Interviewer: What surface does this binder cover?

Designer: It lies across a helix, a strand and neighbouring loops of the bacterial UPF0102 protein DCZ38_02115, including a tryptophan-bearing tail at the end of the chain shown. All structures and binding outcomes here are computed, with no experiment behind them.

Interviewer: The target sequence is: MLSSKQKIGKEIENLACAYLQQRGLRLIVANYPCKVGEVDLIMSDDQTLVFIEVRYRKNFNYGDGAATVDKNKQRRIIKAATYYLQECNLYDKVLCRFDIVAVSGVSKYELDWIKDAFWVKW

The starting design, a 64-residue minibinder, is: MKRELLSAGEFLKYIVQLYLAGIDPKELSQDDKDDIVDNYNLHKEKFTPNQRKGIEELIKKMKQ

Here is the predicted structure of the unmutated complex.
Amino acid sequence: MLSSKQKIGKEIENLACAYLQQRGLRLIVANYPCKVGEVDLIMSDDQTLVFIEVRYRKNFNYGDGAATVDKNKQRRIIKAATYYLQECNLYDKVLCRFDIVAVSGVSKYELDWIKDAFWVKW
Amino acid sequence: MKRELLSAGEFLKYIVQLYLAGIDPKELSQDDKDDIVDNYNLHKEKFTPNQRKGIEELIKKMKQ
């Protein structure tokens, strides 16, 4: 594992967290781990619990669509979110959603907050 | 669902659990299907567009 890669990932996550806090969200937990997946940020938006995936693209000029998280990644995030909700009985009765923060650039980061980015599909 | 009415949060959690369990919507009992419709109609104004779309897709498939 490259230490510079870990450093950039942590920096990007911290930027996303600060960006969202400035817009009224409150941090509950960062880097929530569980055996079935992980959630980068869990925050509250008033009475709504928000599960956030932070994505980084170094070359924003040649980047993908900001809203794209593959189905397998979405499923893992959803699994981790349900595990979190089960552990925190107090939040069973709150609304929840899944957001993406796409971060791009190298020295000057641009952040794109995609609210309600995905949910379960049949 | 044993209970007819859940909170909006409980209902969303239940729907996600059905998805993760791989439940075939057509094989839900009629009581479960009725409960899903009732809870959705009770709470739908509270849901995001993607949540509504997902639940409405489930309801549509329950009828196939």

How do they meet?

Designer: The binder's first helix runs from target D92 past W119 to the helix bearing R75. Its third helix and the loop before it meet target C96, D116, W119 and W122. Each mutant is compared with the parent sequence, meaning the best design so far.

Interviewer: What's the binding verdict on E10D, in the first helix?

Designer: No real change is predicted, so the parent sequence stays. Binder E10 rests against target D92. The shorter aspartate gives up that packing and leaves its negative charge near D92, apparently at little cost.

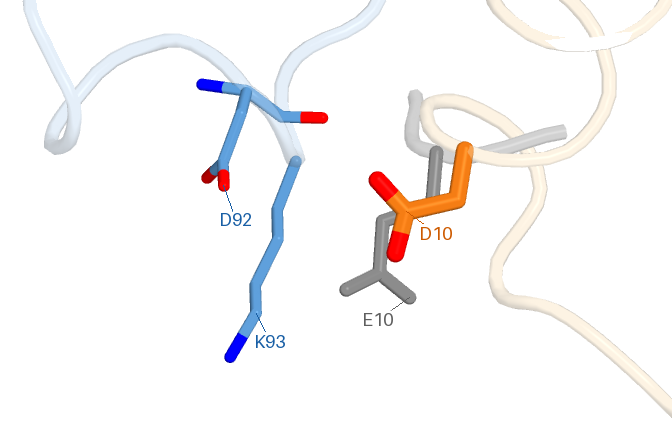
E10D beside target D92 and K93, with the old side chain gray, the new one orange and target residues blue, as in all the close-ups. Each close-up shows one of several predicted models, with close polar atoms joined by dashes; the description keeps to bonds found in a majority of the models.

Interviewer: How would you rate K61N, in the third helix?

Designer: Neutral, going by the prediction, and it isn't kept. Binder K61 lies against target W122 and hydrogen-bonds to its backbone, whereas asparagine hardly reaches it. Binder I15 and I55 also lose contact with target W119. These contacts seem dispensable here.

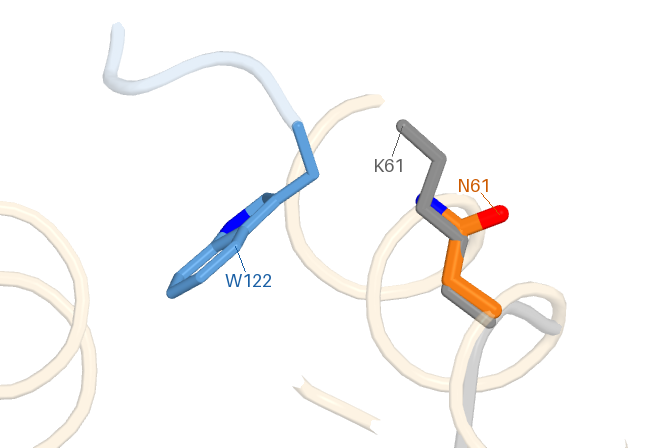
K61N with target W122.

Interviewer: Is Q51E, earlier in that helix, favourable or unfavourable?

Designer: Unfavourable in the model, so Q51 stays. The binder's glutamine hydrogen-bonds to the backbone of target C96 and leans on W119. Glutamate keeps the W119 contact but loses the bond, and binder L20 slips off target I78. The likely reason is that an amide can donate a hydrogen bond to a backbone carbonyl, while a charged carboxylate cannot.

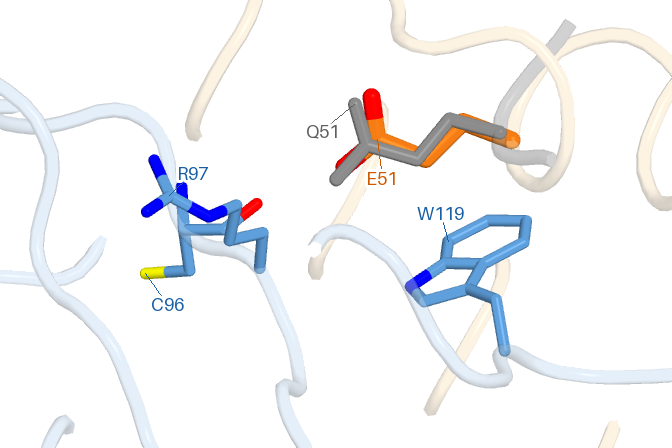
Q51E with target C96, R97 and W119.

Interviewer: Does L12Q, in the first helix, compromise recognition of the target?

Designer: No, predicted recognition improves, and this mutant becomes the parent sequence. Binder L12 packs against target W119. Glutamine keeps that contact, extends to L95 and C96, and hydrogen-bonds to the C96 backbone. I infer that the site suits a side chain with carbons to lay against the ring and a polar tip for the strand.

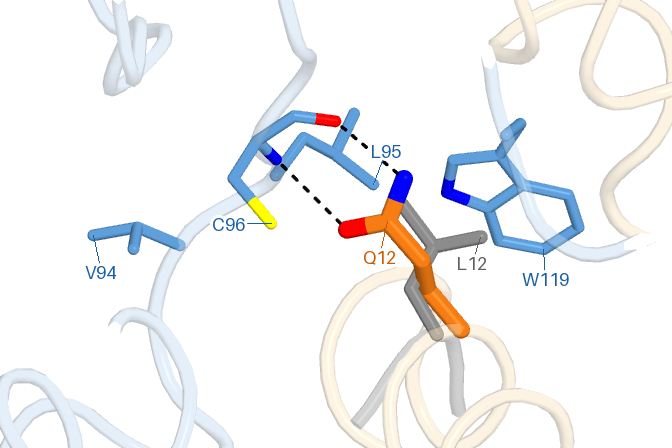
L12Q with target V94, L95, C96 and W119.

Interviewer: Would I23V, in the loop after the first helix, tighten or loosen the grip?

Designer: Neither, the prediction suggests, so I23 remains. Both side chains only graze target W122, so trimming one carbon removes little. Binder T48 picks up a contact with target R97, to no evident benefit.

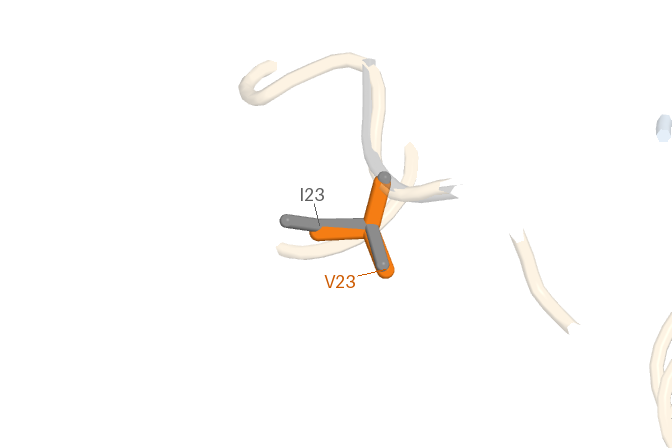
I23V, with no target residue near enough to draw.

Interviewer: What's the verdict on L18W, in the first helix?

Designer: Weaker predicted binding, so L18 stays. Both residues pack against target W122, and the differences appear elsewhere. Binder Q12 loses its packing on target C96, K13 on L85, and F47 on L95, although binder E10 gains a backbone hydrogen bond with target D92. The bulky ring may shift how the binder sits, spoiling the fit farther along.

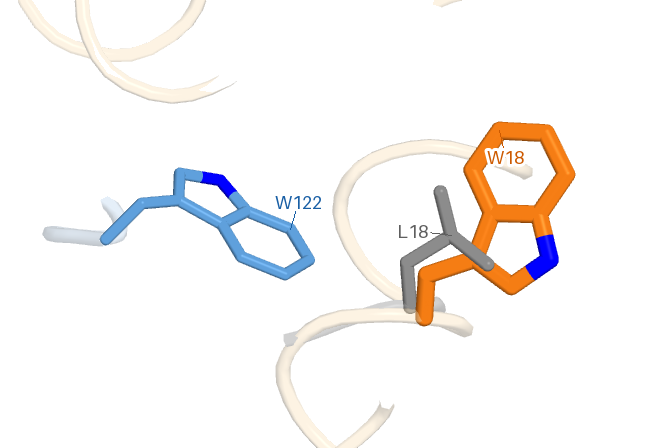
L18W with target W122.

Interviewer: Rate D32T, in the second helix.

Designer: Most likely neutral, by the model, and not adopted. Neither aspartate nor threonine makes a lasting contact with the target, so removing the charge has little to act on.

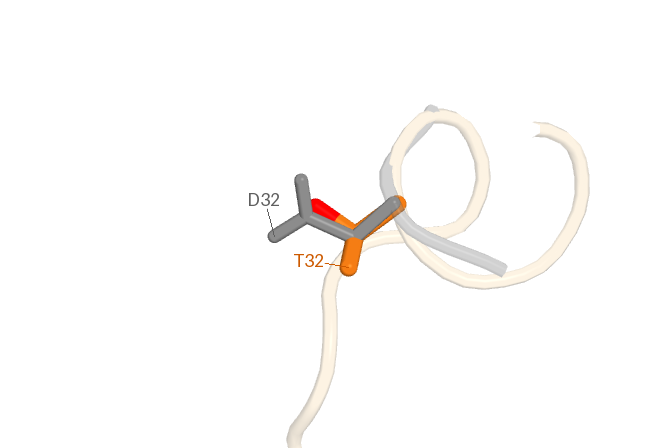
D32T, with no target residue within drawing range.

Interviewer: Is G54Q, in the third helix, favourable for binding?

Designer: It looks neutral in the prediction, so glycine stays. Binder G54 only brushes target V120 and W122. Glutamine reaches W119 and K121 and hydrogen-bonds to the W122 backbone, while binder I15, V16 and T48 gain packing. However, binder E57 loses its own bond to that backbone, so this may be partly an exchange of partners.

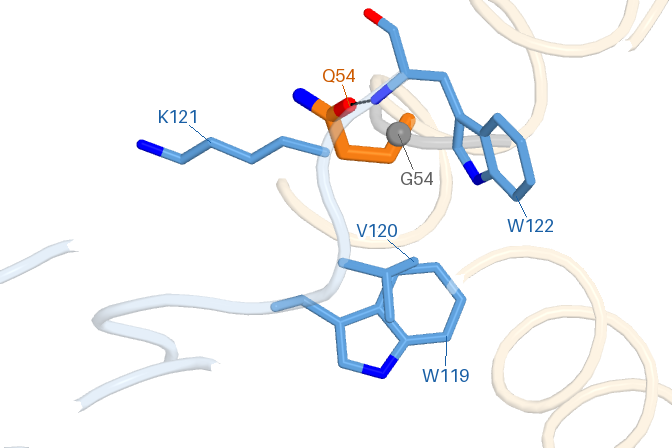
G54Q with target W119, V120, K121 and W122.

Interviewer: Does T48K, in the loop before the third helix, compromise recognition?

Designer: Yes, recognition is predicted to suffer, and T48 is retained. The binder's threonine hydrogen-bonds to target D116. Lysine might seem a natural partner for that aspartate, but it only packs against it and brings a positive charge close to target R97. The lost bond and the repulsion probably both matter, and a new contact between binder Y19 and target R75 doesn't compensate.

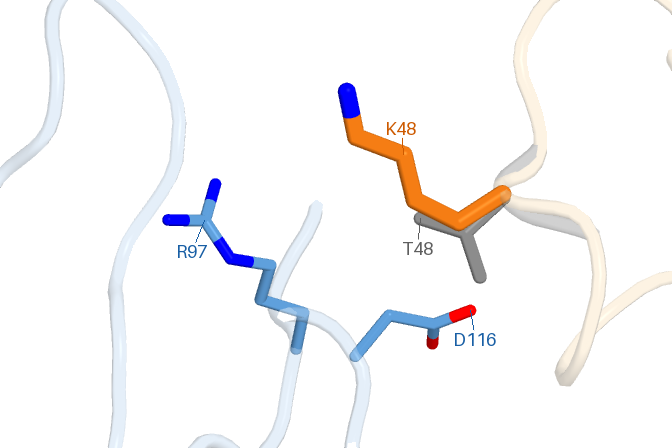
T48K with target R97 and D116.

Interviewer: Would N50M, near the start of the third helix, tighten or loosen the grip?

Designer: Likely neither, according to the model, so the parent sequence stands. Binder N50 hydrogen-bonds to target D116 through its own backbone, and its side chain bonds to the D116 backbone. Methionine keeps the first bond, loses the second, and spreads onto F118 and W119. Binder Y19 also gains packing on target R75. Hydrophobic contact plausibly makes up for the missing bond.

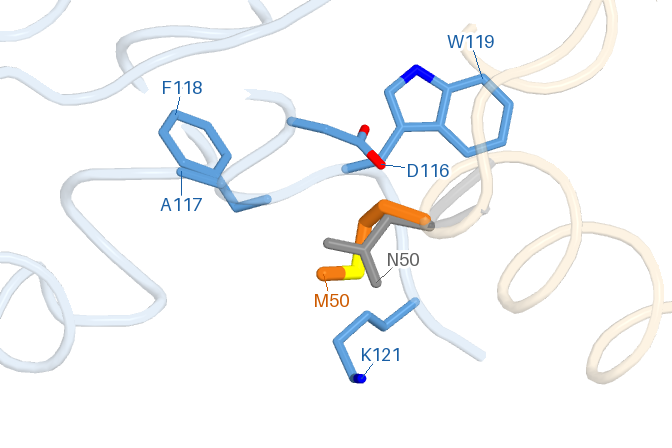
N50M with target D116, A117, F118, W119 and K121.

Interviewer: What's the binding verdict on G9N, in the first helix?

Designer: No real change is expected, and it isn't carried forward. Binder G9 sits just off the target loop spanning Y91 to L95. Asparagine packs against D92, K93 and V94 and hydrogen-bonds to the backbone of K93 and L95, and binder Y19 again meets target R75. The contacts don't explain the lack of gain, though asparagine's poor fit in helices could offset them.

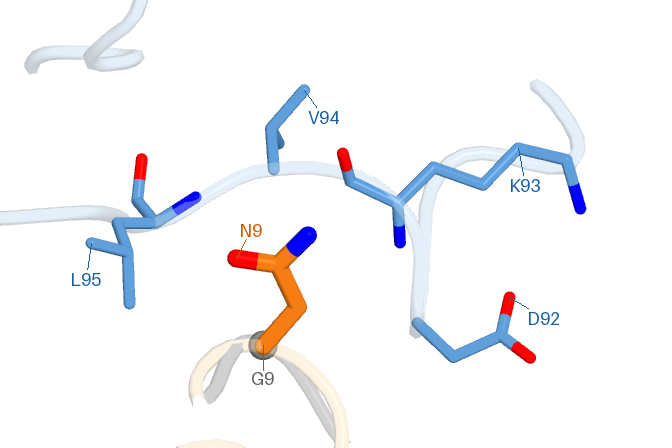
G9N with target D92, K93, V94 and L95.

Interviewer: How do you rate N50D?

Designer: Very harmful to predicted binding, so N50 stays. The binder's backbone still bonds to target D116, and aspartate finds a bond to the W119 backbone. But it loses the packing on D116 and the bond to that residue's backbone, and it puts two negative charges side by side. Since methionine is tolerated without that side-chain bond, the charge is the likelier culprit.

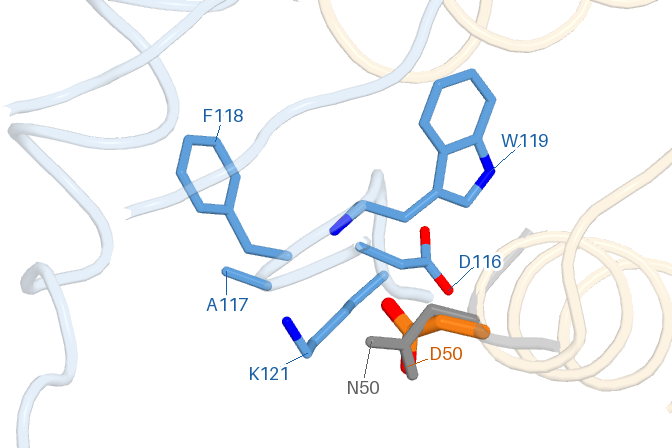
N50D with target D116, A117, F118, W119 and K121.

Interviewer: Is G9R favourable or unfavourable?

Designer: The computed result is unfavourable, so it is dropped. Where glycine hardly meets the target, arginine lies along D92 through L95 and hydrogen-bonds to the K93 backbone. Binder Y19 gains contact with target R75, but binder F47 loses target L95. Asparagine is tolerated here, so arginine's greater length, or its charge near target K93, may be the trouble.

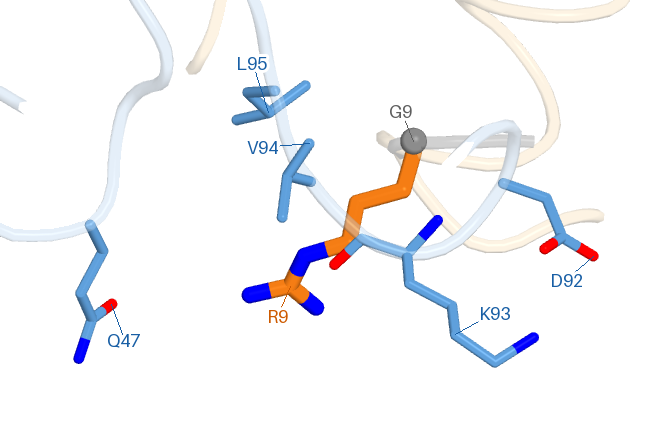
G9R with target Q47, D92, K93, V94 and L95.

Interviewer: Does G9A compromise recognition?

Designer: No, modelled recognition improves, and G9A joins L12Q in the parent sequence. The binder's new methyl group turns a glancing approach into packing against target K93 and V94. Alanine also favours a helix more than glycine does. Asparagine and arginine touch more of the target without helping, so I infer that a small, snug side chain suits this gap.

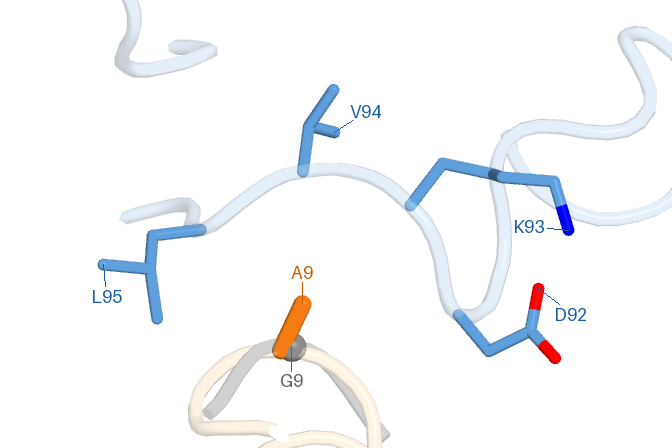
G9A with target D92, K93, V94 and L95.

Interviewer: With A9 in place, would G54Q tighten or loosen the grip?

Designer: Neither is predicted, so G54 remains. Glutamine replaces glycine's faint contacts with packing on target W119, V120 and K121, plus a bond to the W122 backbone. Binder V16 gains target V120, but binder Y19 loses its backbone bond to target R75. Local gains again come with a loss elsewhere.

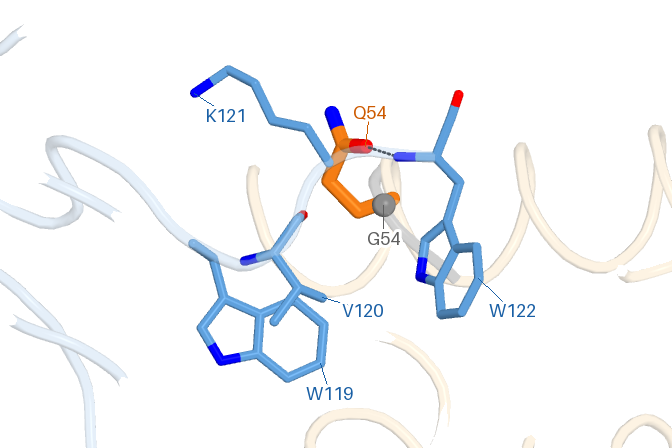
G54Q with target W119, V120, K121 and W122.

Interviewer: And the verdict on I23V in this parent sequence?

Designer: No real change in predicted binding, and it isn't kept. Isoleucine and valine both remain at the fringe of target W122, probably too far away for their difference to matter.

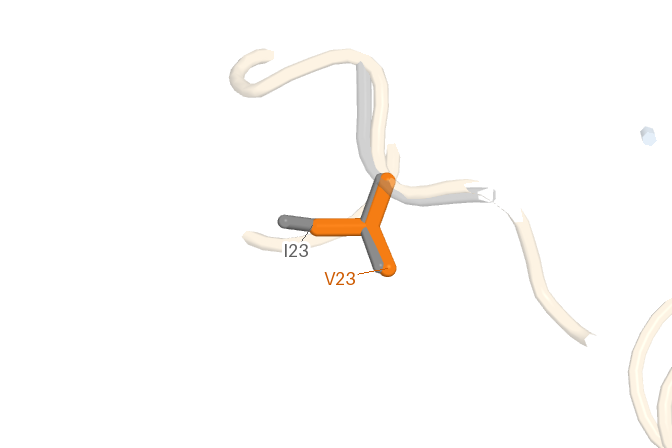
I23V, with no target residue close enough to appear.

Interviewer: Rate K13A, in the first helix.

Designer: Most likely neutral, the model says, so K13 stays. In this parent sequence the binder's lysine packs against target L85 and Y91, and its side chain bonds to the backbone of Y91 and V94. Alanine loses those bonds and the L85 contact, but packs on Y91 and D92 and keeps the hydrogen bond from the binder's backbone to Y91. That suggests the long side chain is optional.

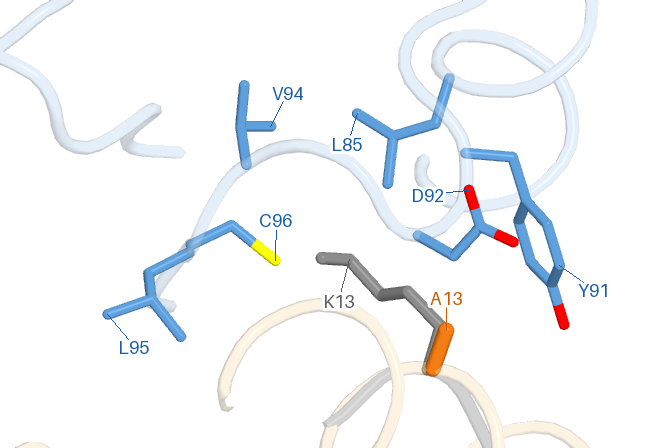
K13A with target L85, Y91, D92, V94, L95 and C96.

Interviewer: Is D32T favourable or unfavourable now that A9 is present?

Designer: Neither; it is predicted to be neutral, and D32 is retained. This binder position still has no stable partner on the target with either side chain.

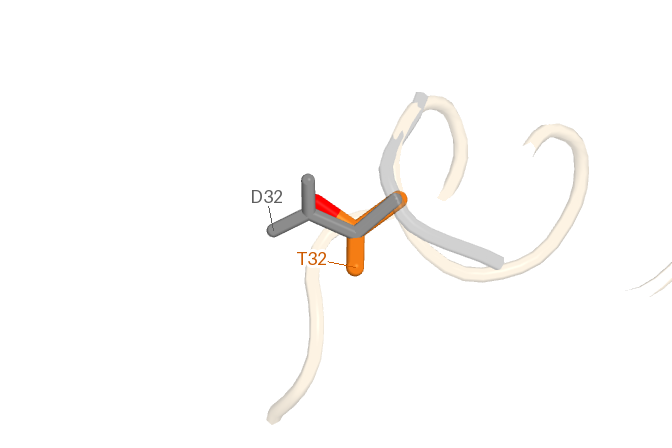
D32T, with no target residue near enough to show.

Interviewer: Does E10R compromise recognition?

Designer: No, predicted recognition is unaffected, and the parent sequence is unchanged. Binder E10 packs against target D92 despite their like charges. Arginine keeps the packing and removes the repulsion, but forms no salt bridge. With aspartate also tolerated earlier, charge seems to matter little here, perhaps because water screens it.

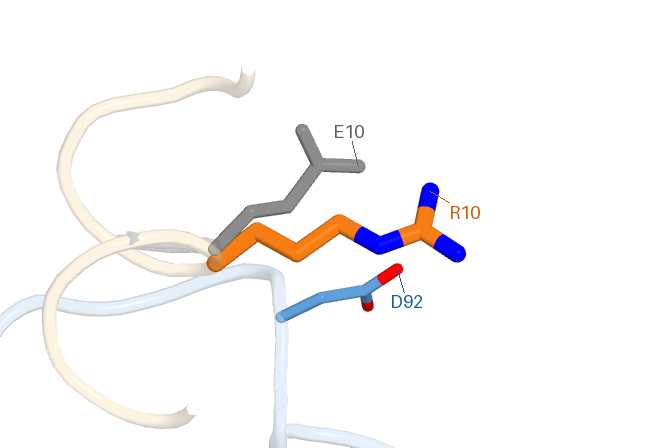
E10R with target D92.

Interviewer: Which design comes out best overall?

Designer: The one carrying G9A and L12Q. Its predicted binding is far better than the starting design's, and its interface is modelled with confidence.

Its sequence is: MKRELLSAAEFQKYIVQLYLAGIDPKELSQDDKDDIVDNYNLHKEKFTPNQRKGIEELIKKMKQ

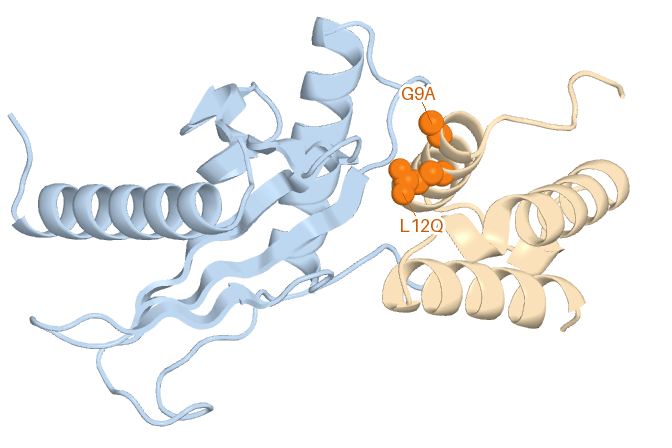
The whole final complex, with the target pale blue, the binder pale orange and the side chains that differ from the start as orange spheres.

Interviewer: So what does this target want from a binder?

Designer: The predictions favour glutamines at binder positions 12 and 51, each resting on target W119 and hydrogen-bonding to the C96 backbone. They favour a small alanine at position 9, against target K93 and V94. Opposite target D116, they favour threonine at position 48 and an uncharged residue at position 50, where asparagine or methionine serves.

Binder L18 suits target W122 better than tryptophan does. Binder V16, Y19, L20, P25, F47 and L58 supply further hydrophobic packing, though no mutation tests them. Positions 10, 13, 23, 32, 54 and 61 tolerate the substitutions tried.

Above all, the predictions argue against aspartate at position 50, beside target D116. They also disfavour glutamate at 51, lysine at 48, arginine at 9 and tryptophan at 18. Extra contacts alone are a poor guide here, and the predictions favour side chains whose size and polarity match the spot they face.